Designing a nanobody against a PemK/MazF family toxin

A tyrosine, one of an adjacent pair on a target strand, marks this binding site, which also takes in a loop carrying a glycine pair and a lysine. The target is a type II toxin-antitoxin system PemK/MazF family toxin from a Candidatus Pacearchaeota archaeon. All structures and binding changes here are computed by a model, not measured.

The target sequence is: MKKEYHKGEVIISHFPFSNLKSSIKRPAVVIANLKGEDLILCQITSKSHISDPYQINLGINDFSEGGLKRESFIKPSIIFTIRKSLILYYAGKVSEKKIKEVEEKICEIICG

The starting nanobody is: EVQLVESGGGLVQAGGSLRLSCVASGIISSDDVMAWYRQPPGNERDWVATIDGGIKNYADSVKGRFTVSRDNAKNTLYLQMNSLEPEDTATYYCWDVDKDIWGQGTLVTVSS

The two are predicted to dock like this:
Amino acid sequence: MKKEYHKGEVIISHFPFSNLKSSIKRPAVVIANLKGEDLILCQITSKSHISDPYQINLGINDFSEGGLKRESFIKPSIIFTIRKSLILYYAGKVSEKKIKEVEEKICEIICG
Amino acid sequence: EVQLVESGGGLVQAGGSLRLSCVASGIISSDDVMAWYRQPPGNERDWVATIDGGIKNYADSVKGRFTVSRDNAKNTLYLQMNSLEPEDTATYYCWDVDKDIWGQGTLVTVSS
């Protein structure tokens, strides 16, 4: 795949879990495109966790392109780096307003 | 056991069109995410298009020229390829993302 990825784009990727027999396909939003073949991502889930004060609603209307079938949540507290080769497909792009909300929450976690 | 079989590939002159089909031989949920990938000669598989319910996404290199669709009654995924270019030459694969099942591929060759 030769596509460059940009902040705010939503992708589906393999995510290994601690049990070595499981590899689950999960959505994530691109936070940064690093030089080379790596991306910084923020996890997306369909399940709300009442104990997570940082989660951000991600509704169908929060996408400027594409989307996810179900209402979801962005988890700014779960940030990770992956190689672009682990990306399975592009699912959409969140609005400018939504990505700024995510950035502000990440900064709150890291900077505050 | 579900098997995916692609067809419709062949030789076509630049500027031409082809329609690829991917027929499932077993039960495929209408909710499954389906995708098209392609592997150019001597290169890695590249994502082409994804259909997830009514949500369709395309690689930048094919956007505006290719259209993915599905006919759930016929258990068939389609890729309409217009304005073909020599760089579209590849083996095209369909993929049921949710079941992690790949077809065998169909070769598309675009001559200049």
């Amino acid at each position: 795949m030769k596509k460059e990825y940009h902040k705010g784009e939503v992708i589906i990727s393999h995510f290994p879990f601690s049990n070595l027999k499981s590899s689950i396909k999960r959505p994530a939003v691109v936070i940064a495109n690093l030089k080379g073949e790596d991306l910084i991502l923020c996890q997306i889930t369909s399940k709300s966790h009442i104990s997570d004060p940082y989660q951000i609603n991600l509704g169908i209307n929060d996408f400027s392109e594409g989307g996810l079938k179900r209402e979801s949540f962005i988890k700014p507290s779960i940030i990770f780096t992956i190689r672009k080769s682990l990306i399975l497909y592009y699912a959409g792009k969140v609005s400018e307003k939504k990505i700024k909300e995510v950035e502000e929450k990440i900064c709150e976690i890291i900077c505050g | 056991e579900v098997q995916l079989v692609e067809s419709g590939g062949g030789l076509v002159q630049a500027g031409g069109s082809l329609r690829l089909s991917c027929v499932a031989s077993g039960i495929i949920s209408s909710d499954d995410v389906m995708a098209w990938y392609r592997q150019p000669p001597g290169n890695e598989r590249d994502w082409v298009a994804t259909i997830d319910g009514g949500i369709k996404n395309y690689a930048d290199s094919v956007k505006g020229r290719f259209t993915v669709s599905r006919d759930n009654a016929k258990n068939t995924l389609y890729l309409q390829m217009n304005s073909l270019e020599p760089e579209d030459t590849a083996t095209y694969y369909c993929w049921d993302v949710d079941k992690d099942i790949w077809g065998q591929g169909t070769l598309v060759t675009v001559s200049s």

Numbering runs sequentially along each chain, not by an antibody scheme. Each mutant is made from the working design, the best so far, and compared with it.

Assume Trp95Asp is introduced in the binder's CDR3. Is binding predicted to drop? Yes, it is. Trp95 lies against the target's Lys25 and Leu88, and with aspartate the model finds no reliable binding arrangement. A short acid may suit this spot poorly, despite the nearby lysine.

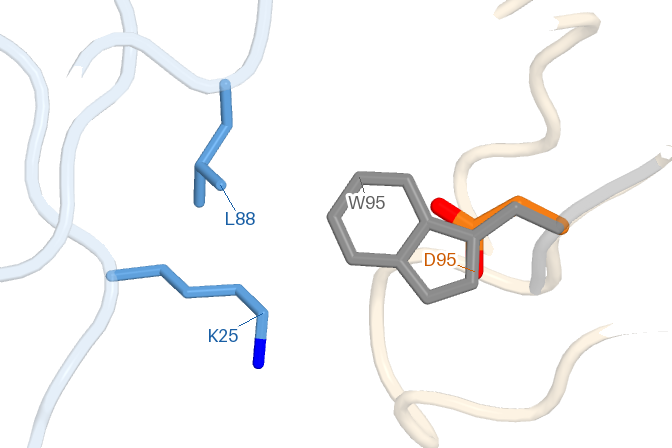
Trp95Asp laid onto the earlier pose near Lys25 and Leu88, with the old side chain gray, the new one orange and target residues blue. Here and below, any dashes link polar atoms that lie close in one sampled model; the text goes by what most predictions agree on, which may be fewer bonds.

Would you label Ile55Val in CDR2, together with Val97Asp in CDR3, a gain, a loss or neutral? A predicted loss. Ile55 rests on the target's Gly66, Gly67 and Leu68, while Val97 touches Tyr89 and Lys25 and shares a backbone hydrogen bond with that lysine. The mutant cannot be placed confidently, and either substitution could be responsible.

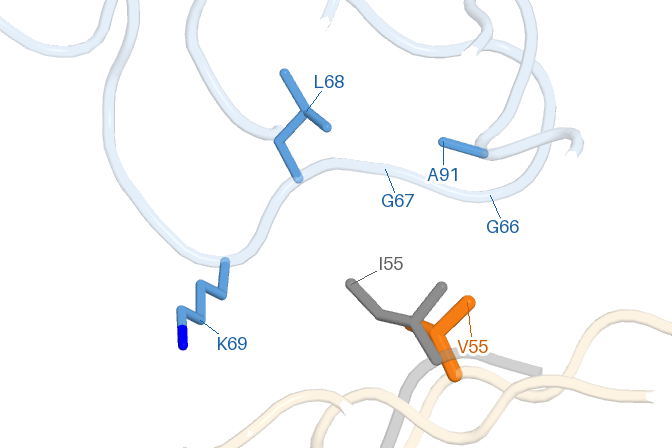
Ile55Val beside the target's Gly66 to Lys69 and Ala91.

Could you say whether Ile55Leu with Trp95Arg is favourable? Yes, it is predicted to be. Leu55 trades the target's Gly66 for Lys69, and Arg95 only grazes Met1 and Leu88, giving up the tryptophan's packing. Elsewhere, the binder's Asp46 and Asp98 gain salt bridges to Lys3 and Lys25, and its Trp47 reaches Lys2. The binder's Asp31 and Tyr37 lose their hydrogen bonds to Lys69 and Leu88, and its Thr50 eases off Tyr89. This mutant alone cannot separate the two substitutions, and both enter the working design.

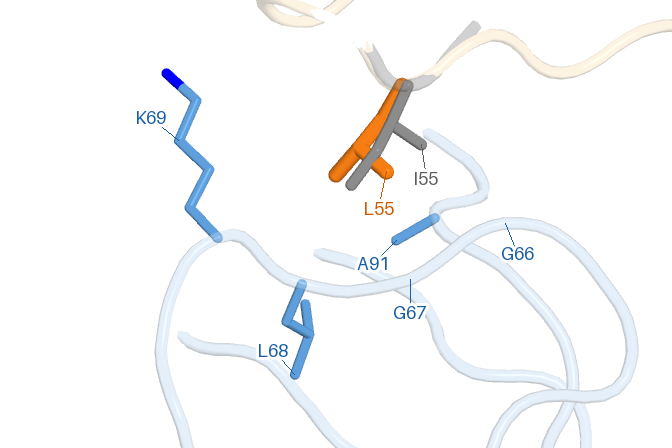
Ile55Leu beside the target's Gly66 to Lys69 and Ala91.

Does Val33Met in CDR1, combined with Leu55Phe, make a weaker binder? Yes, a much weaker one in the prediction. Val33 sits against the target's Tyr89 and Leu55 against Gly67 to Lys69, but the mutant has no dependable pose. Both replacements are larger, so crowding at either is plausible.

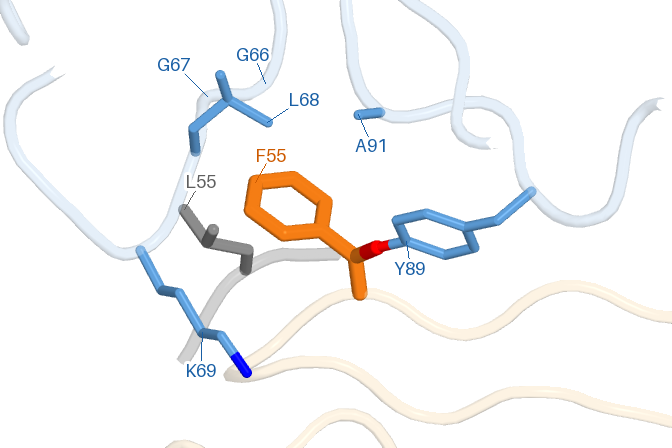
Leu55Phe near the target's Gly66 to Lys69, Tyr89 and Ala91.

If you tried Thr50Asp in CDR2, what would you anticipate? A steep predicted decline. Thr50 only brushes the target's Tyr89, yet aspartate leaves the complex unresolved. A charge beside the aromatic strand may lose its water without finding a partner.

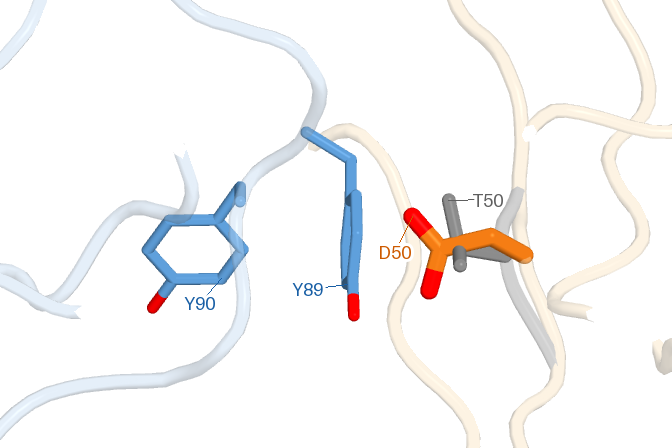
Thr50Asp laid onto the earlier pose near the target's Tyr89 and Tyr90.

What does Val33Pro do to predicted affinity? It lowers it. Proline meets the target's Tyr89 as valine does, and the binder's Asp31 even regains its backbone hydrogen bond with Lys69. The contacts do not explain the loss, though proline's constraint on the backbone might.

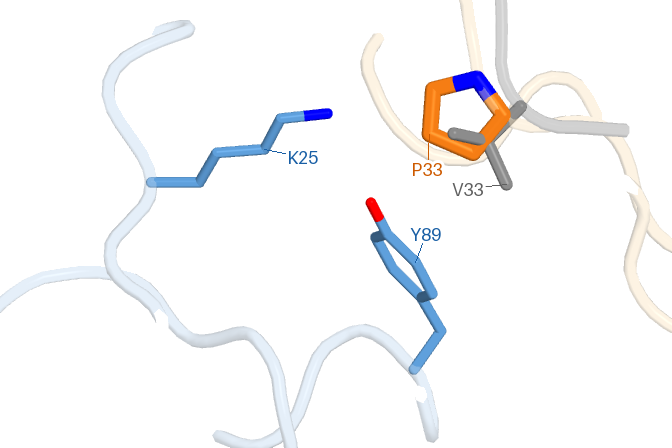
Val33Pro near the target's Lys25 and Tyr89.

Assume Gly53Leu and Leu55Phe are introduced together in CDR2. Is binding predicted to drop? Yes, sharply. Gly53 lies at the edge of the target's Lys69 and Leu55 covers the adjoining loop, and with both enlarged no credible pose emerges. Phenylalanine at 55 now features in two losses, but never alone, so its role stays uncertain.

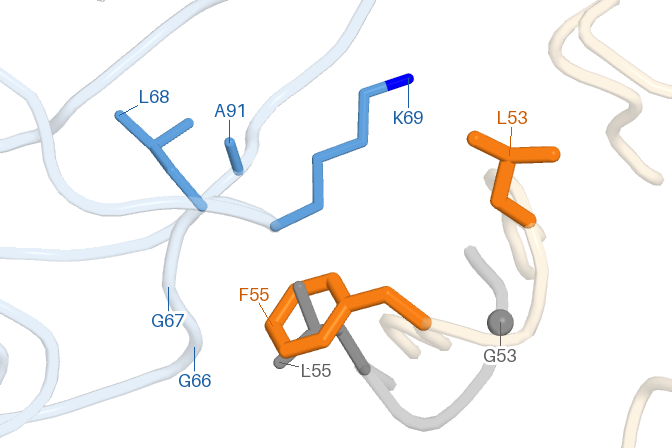
Gly53Leu and Leu55Phe beside the target's Gly66 to Lys69 and Ala91.

Is Asn57Asp, also in CDR2, a gain, a loss or neutral? A large predicted loss. Asn57 leans on the target's Tyr90 and hydrogen bonds to the backbone of Ala91, whereas the mutant cannot be positioned reliably. Aspartate has nearly the same shape but is charged and lacks the amide's donor hydrogens, which suggests that the chemistry matters here.

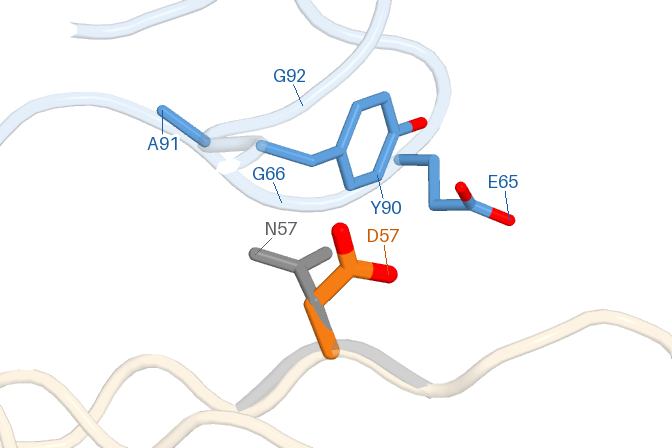
Asn57Asp laid onto the earlier pose near the target's Glu65, Gly66 and Tyr90 to Gly92.

Could you say whether Asp52Tyr in CDR2 is favourable? No, it is predicted to be strongly unfavourable. Asp52 nestles against the target's Lys69 and forms a salt bridge with it. Tyrosine removes that charge and adds bulk, and the model settles on no convincing complex.

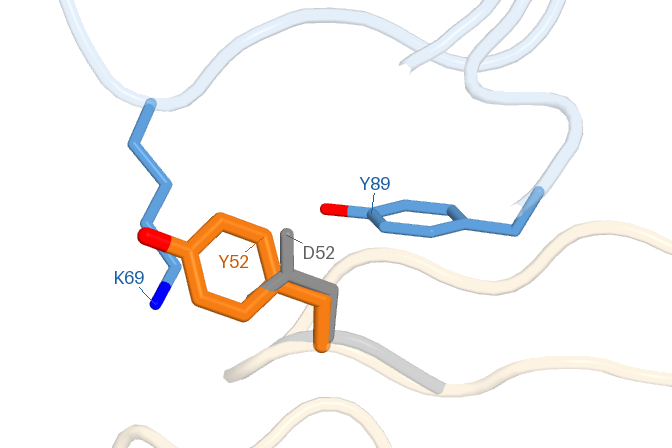
Asp52Tyr laid onto the earlier pose near the target's Lys69 and Tyr89.

Does Leu55Ile make a weaker binder? No, a stronger one by prediction. Isoleucine keeps leucine's contacts with the target's Gly67, Leu68 and Lys69 and adds Gly66, so its branching seems to fit the loop better. The binder's Asn57 gains a hydrogen bond to the Tyr90 backbone, while its Asp46 loses the salt bridge to Lys3.

This mutant becomes the working design. It differs from the start only by Trp95Arg, so that substitution can now be credited with the predicted gain, perhaps because it lets the binder settle differently.

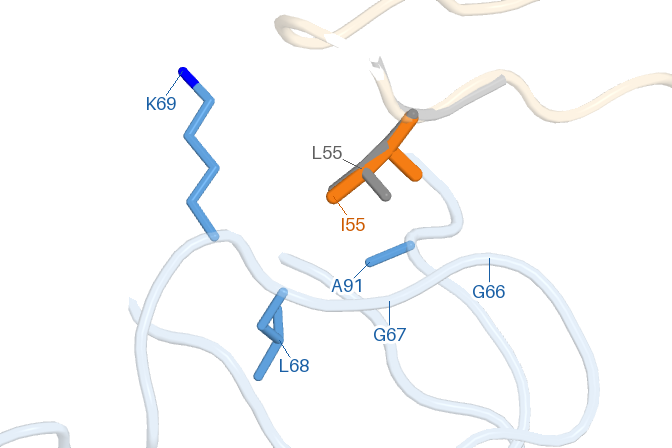
Leu55Ile beside the target's Gly66 to Lys69 and Ala91.

If you tried Ile55Val by itself, what would you anticipate? A large predicted decline. Valine, one carbon smaller, keeps the target's Gly66 and Gly67 but no longer reaches Leu68 or Lys69. The binder's Val97 also slips off Tyr89, although its Asp52 gains a hydrogen bond to that tyrosine. Covering the whole loop appears to matter.

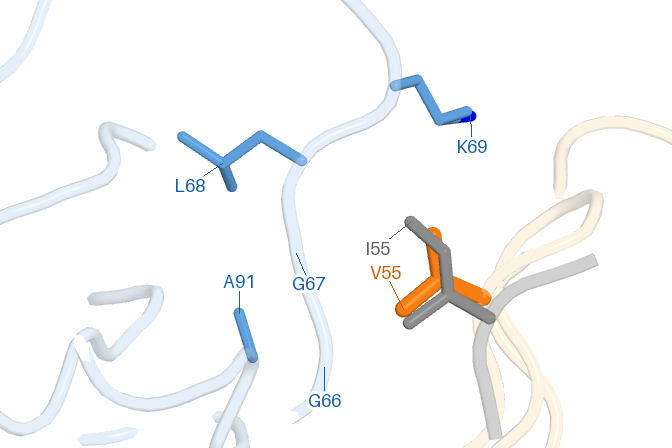
Ile55Val beside the target's Gly66 to Lys69 and Ala91.

What do Gly53Ser and Ile55Tyr together do to predicted affinity? They lower it greatly. Serine, like glycine, only skims the target's Lys69. Tyrosine contacts Gly67 to Lys69 and hydrogen bonds to the Leu68 backbone, but it gives up Gly66, and the binder's Asn57 loses its bond to Tyr90. Leucine at 55 lacks those same contacts, though here the serine may also contribute to the loss.

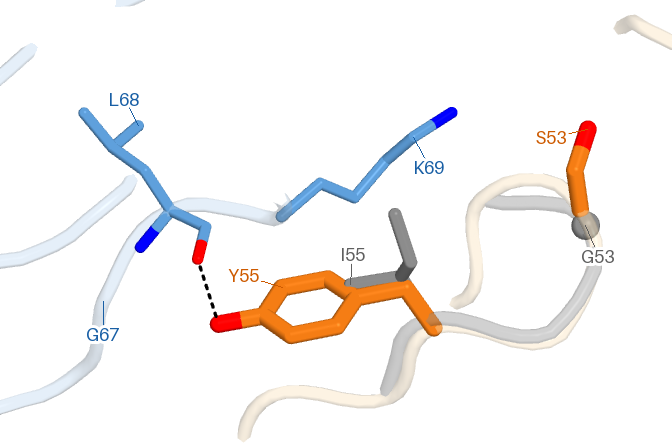
Gly53Ser and Ile55Tyr near the target's Gly67 to Lys69, with the old binder laid onto the new pose.

Assume Asp31Leu is introduced in CDR1. Is binding predicted to drop? No, it is predicted to stay about level. Either side chain makes only glancing contact with the target's Lys69, so the position seems peripheral in this design. The binder's Asp52 gains a hydrogen bond to Tyr89 as its Val97 loses contact there. The working design keeps Asp31.

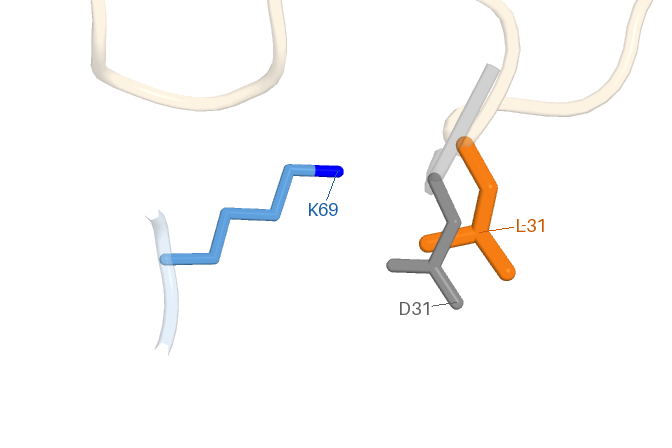
Asp31Leu near the target's Lys69.

Would you label Asp52Lys a gain, a loss or neutral? A large predicted loss. The aspartate's salt bridge with the target's Lys69 gives way to a likely meeting of positive charges, and no trustworthy pose remains. Together with the tyrosine result, this suggests that position 52 needs a small acid.

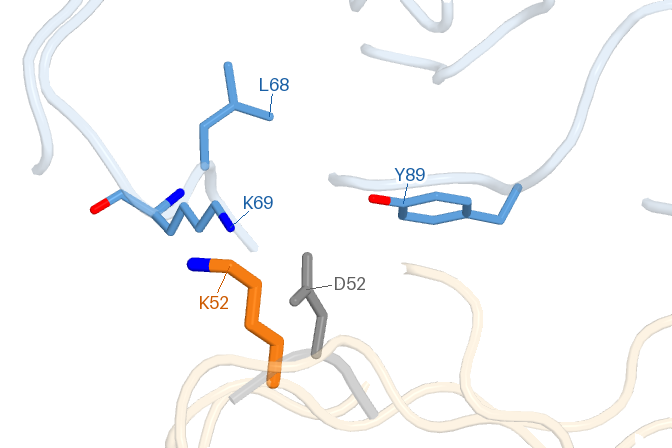
Asp52Lys near the target's Leu68, Lys69 and Tyr89.

Could you say whether Val97Glu is favourable? No, the prediction is strongly unfavourable. Val97 offers a nonpolar surface to the target's Tyr89, and with glutamate the binder has no clear placement. Lys25 is close by, but pairing with it apparently cannot make up for putting a charge against the ring.

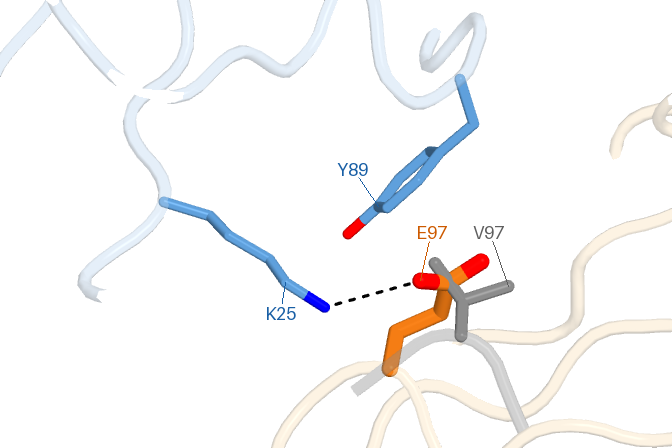
Val97Glu near the target's Lys25 and Tyr89.

Does Val33Ile with Asn57His make a weaker binder? Yes, it is predicted to be far weaker. Val33 contacts the target's Tyr89, while Asn57 rests on Tyr90 and bonds to the backbone of Tyr90 and Ala91. The mutant yields no reliable complex. Histidine may not reproduce the amide's geometry, but the larger isoleucine could also be the cause.

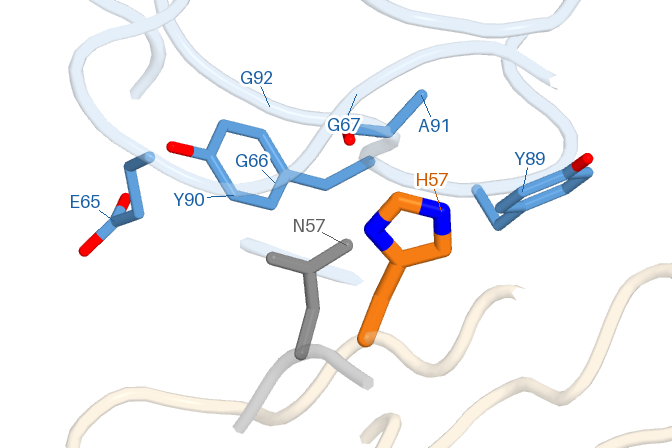
Asn57His near the target's Glu65 to Gly67 and Tyr89 to Gly92.

If you tried Ile55Pro, what would you anticipate? A severe predicted decline. Isoleucine spans the target's Gly66 to Lys69, and with proline the pose becomes uncertain. Proline's short ring probably cannot cover that stretch, and it may also distort CDR2.

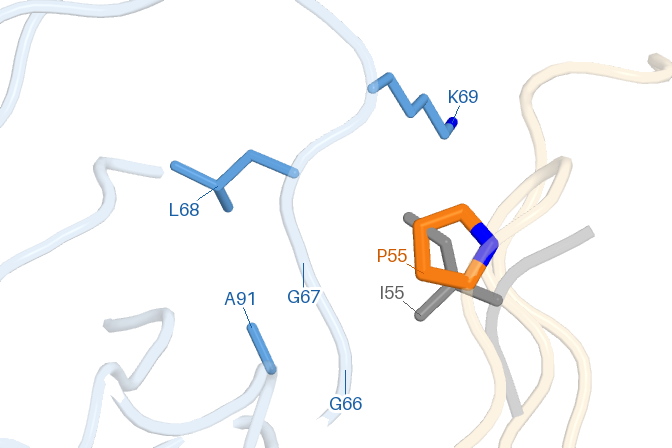
Ile55Pro beside the target's Gly66 to Lys69 and Ala91.

What does Thr50Asn do to predicted affinity? It raises it. Threonine lies against the target's Tyr89, whereas asparagine hydrogen bonds to the backbone of Tyr90. Since the similarly shaped aspartate loses badly in an earlier design, the benefit probably comes from a neutral amide that can donate a hydrogen bond. Asn50 joins the working design.

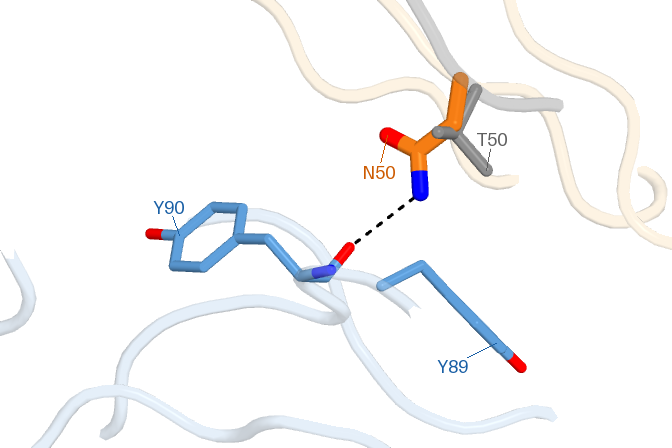
Thr50Asn near the target's Tyr89 and Tyr90.

Assume Ile55Asp is introduced. Is binding predicted to drop? Yes, heavily. Isoleucine's contact with the target's Gly66 to Lys69 is replaced by no dependable arrangement at all. Despite the lysine, this loop seems to favor nonpolar coverage at position 55 over a short acid.

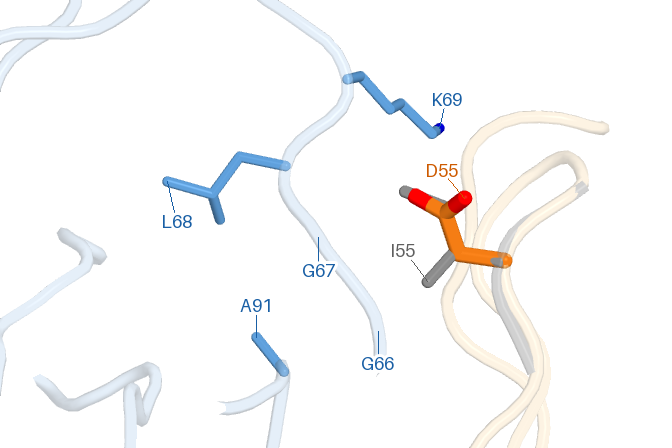
Ile55Asp laid onto the earlier pose beside the target's Gly66 to Lys69 and Ala91.

The best design overall carries Thr50Asn and Trp95Arg. It is predicted to bind far better than the start, although its modelled interface is only moderately confident.

Its sequence is: EVQLVESGGGLVQAGGSLRLSCVASGIISSDDVMAWYRQPPGNERDWVANIDGGIKNYADSVKGRFTVSRDNAKNTLYLQMNSLEPEDTATYYCRDVDKDIWGQGTLVTVSS

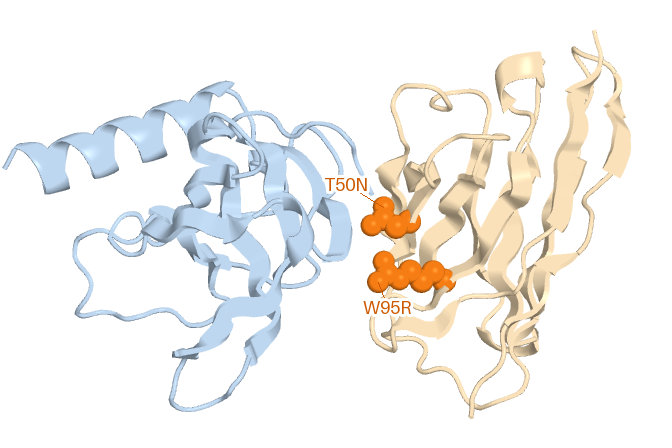
The final complex, with the target pale blue, the binder pale orange and side chains that differ from the start as orange spheres.

What, then, does this target want? Along its Tyr89 to Ala91 strand, the predictions favor neutral amides at binder positions 50 and 57 to bond with the backbone, and valines at 33 and 97 against Tyr89. On its Gly66 to Lys69 loop, they favor isoleucine at 55 for full coverage and aspartate at 52 to pair with Lys69. At 95 they prefer arginine to tryptophan or aspartate, even though it makes little direct contact.

The final model also pairs the binder's Asp31, Asp46, Lys63 and Asp98 with the target's Lys69, Lys3, Glu65 and Lys25 respectively, and lays the binder's Trp47 on Met1, Lys2 and Tyr90. Of these, only position 31 is varied, with little predicted effect in an earlier design.

The predictions argue against acids at 50, 55, 57, 95 and 97, however inviting the target's lysines look. They also disfavor proline at 33 or 55, valine at 55, and tyrosine or lysine at 52. Larger residues at 33 and 53, aromatic ones at 55 and histidine at 57 appear only in losing pairs, so they call for caution without being individually ruled out.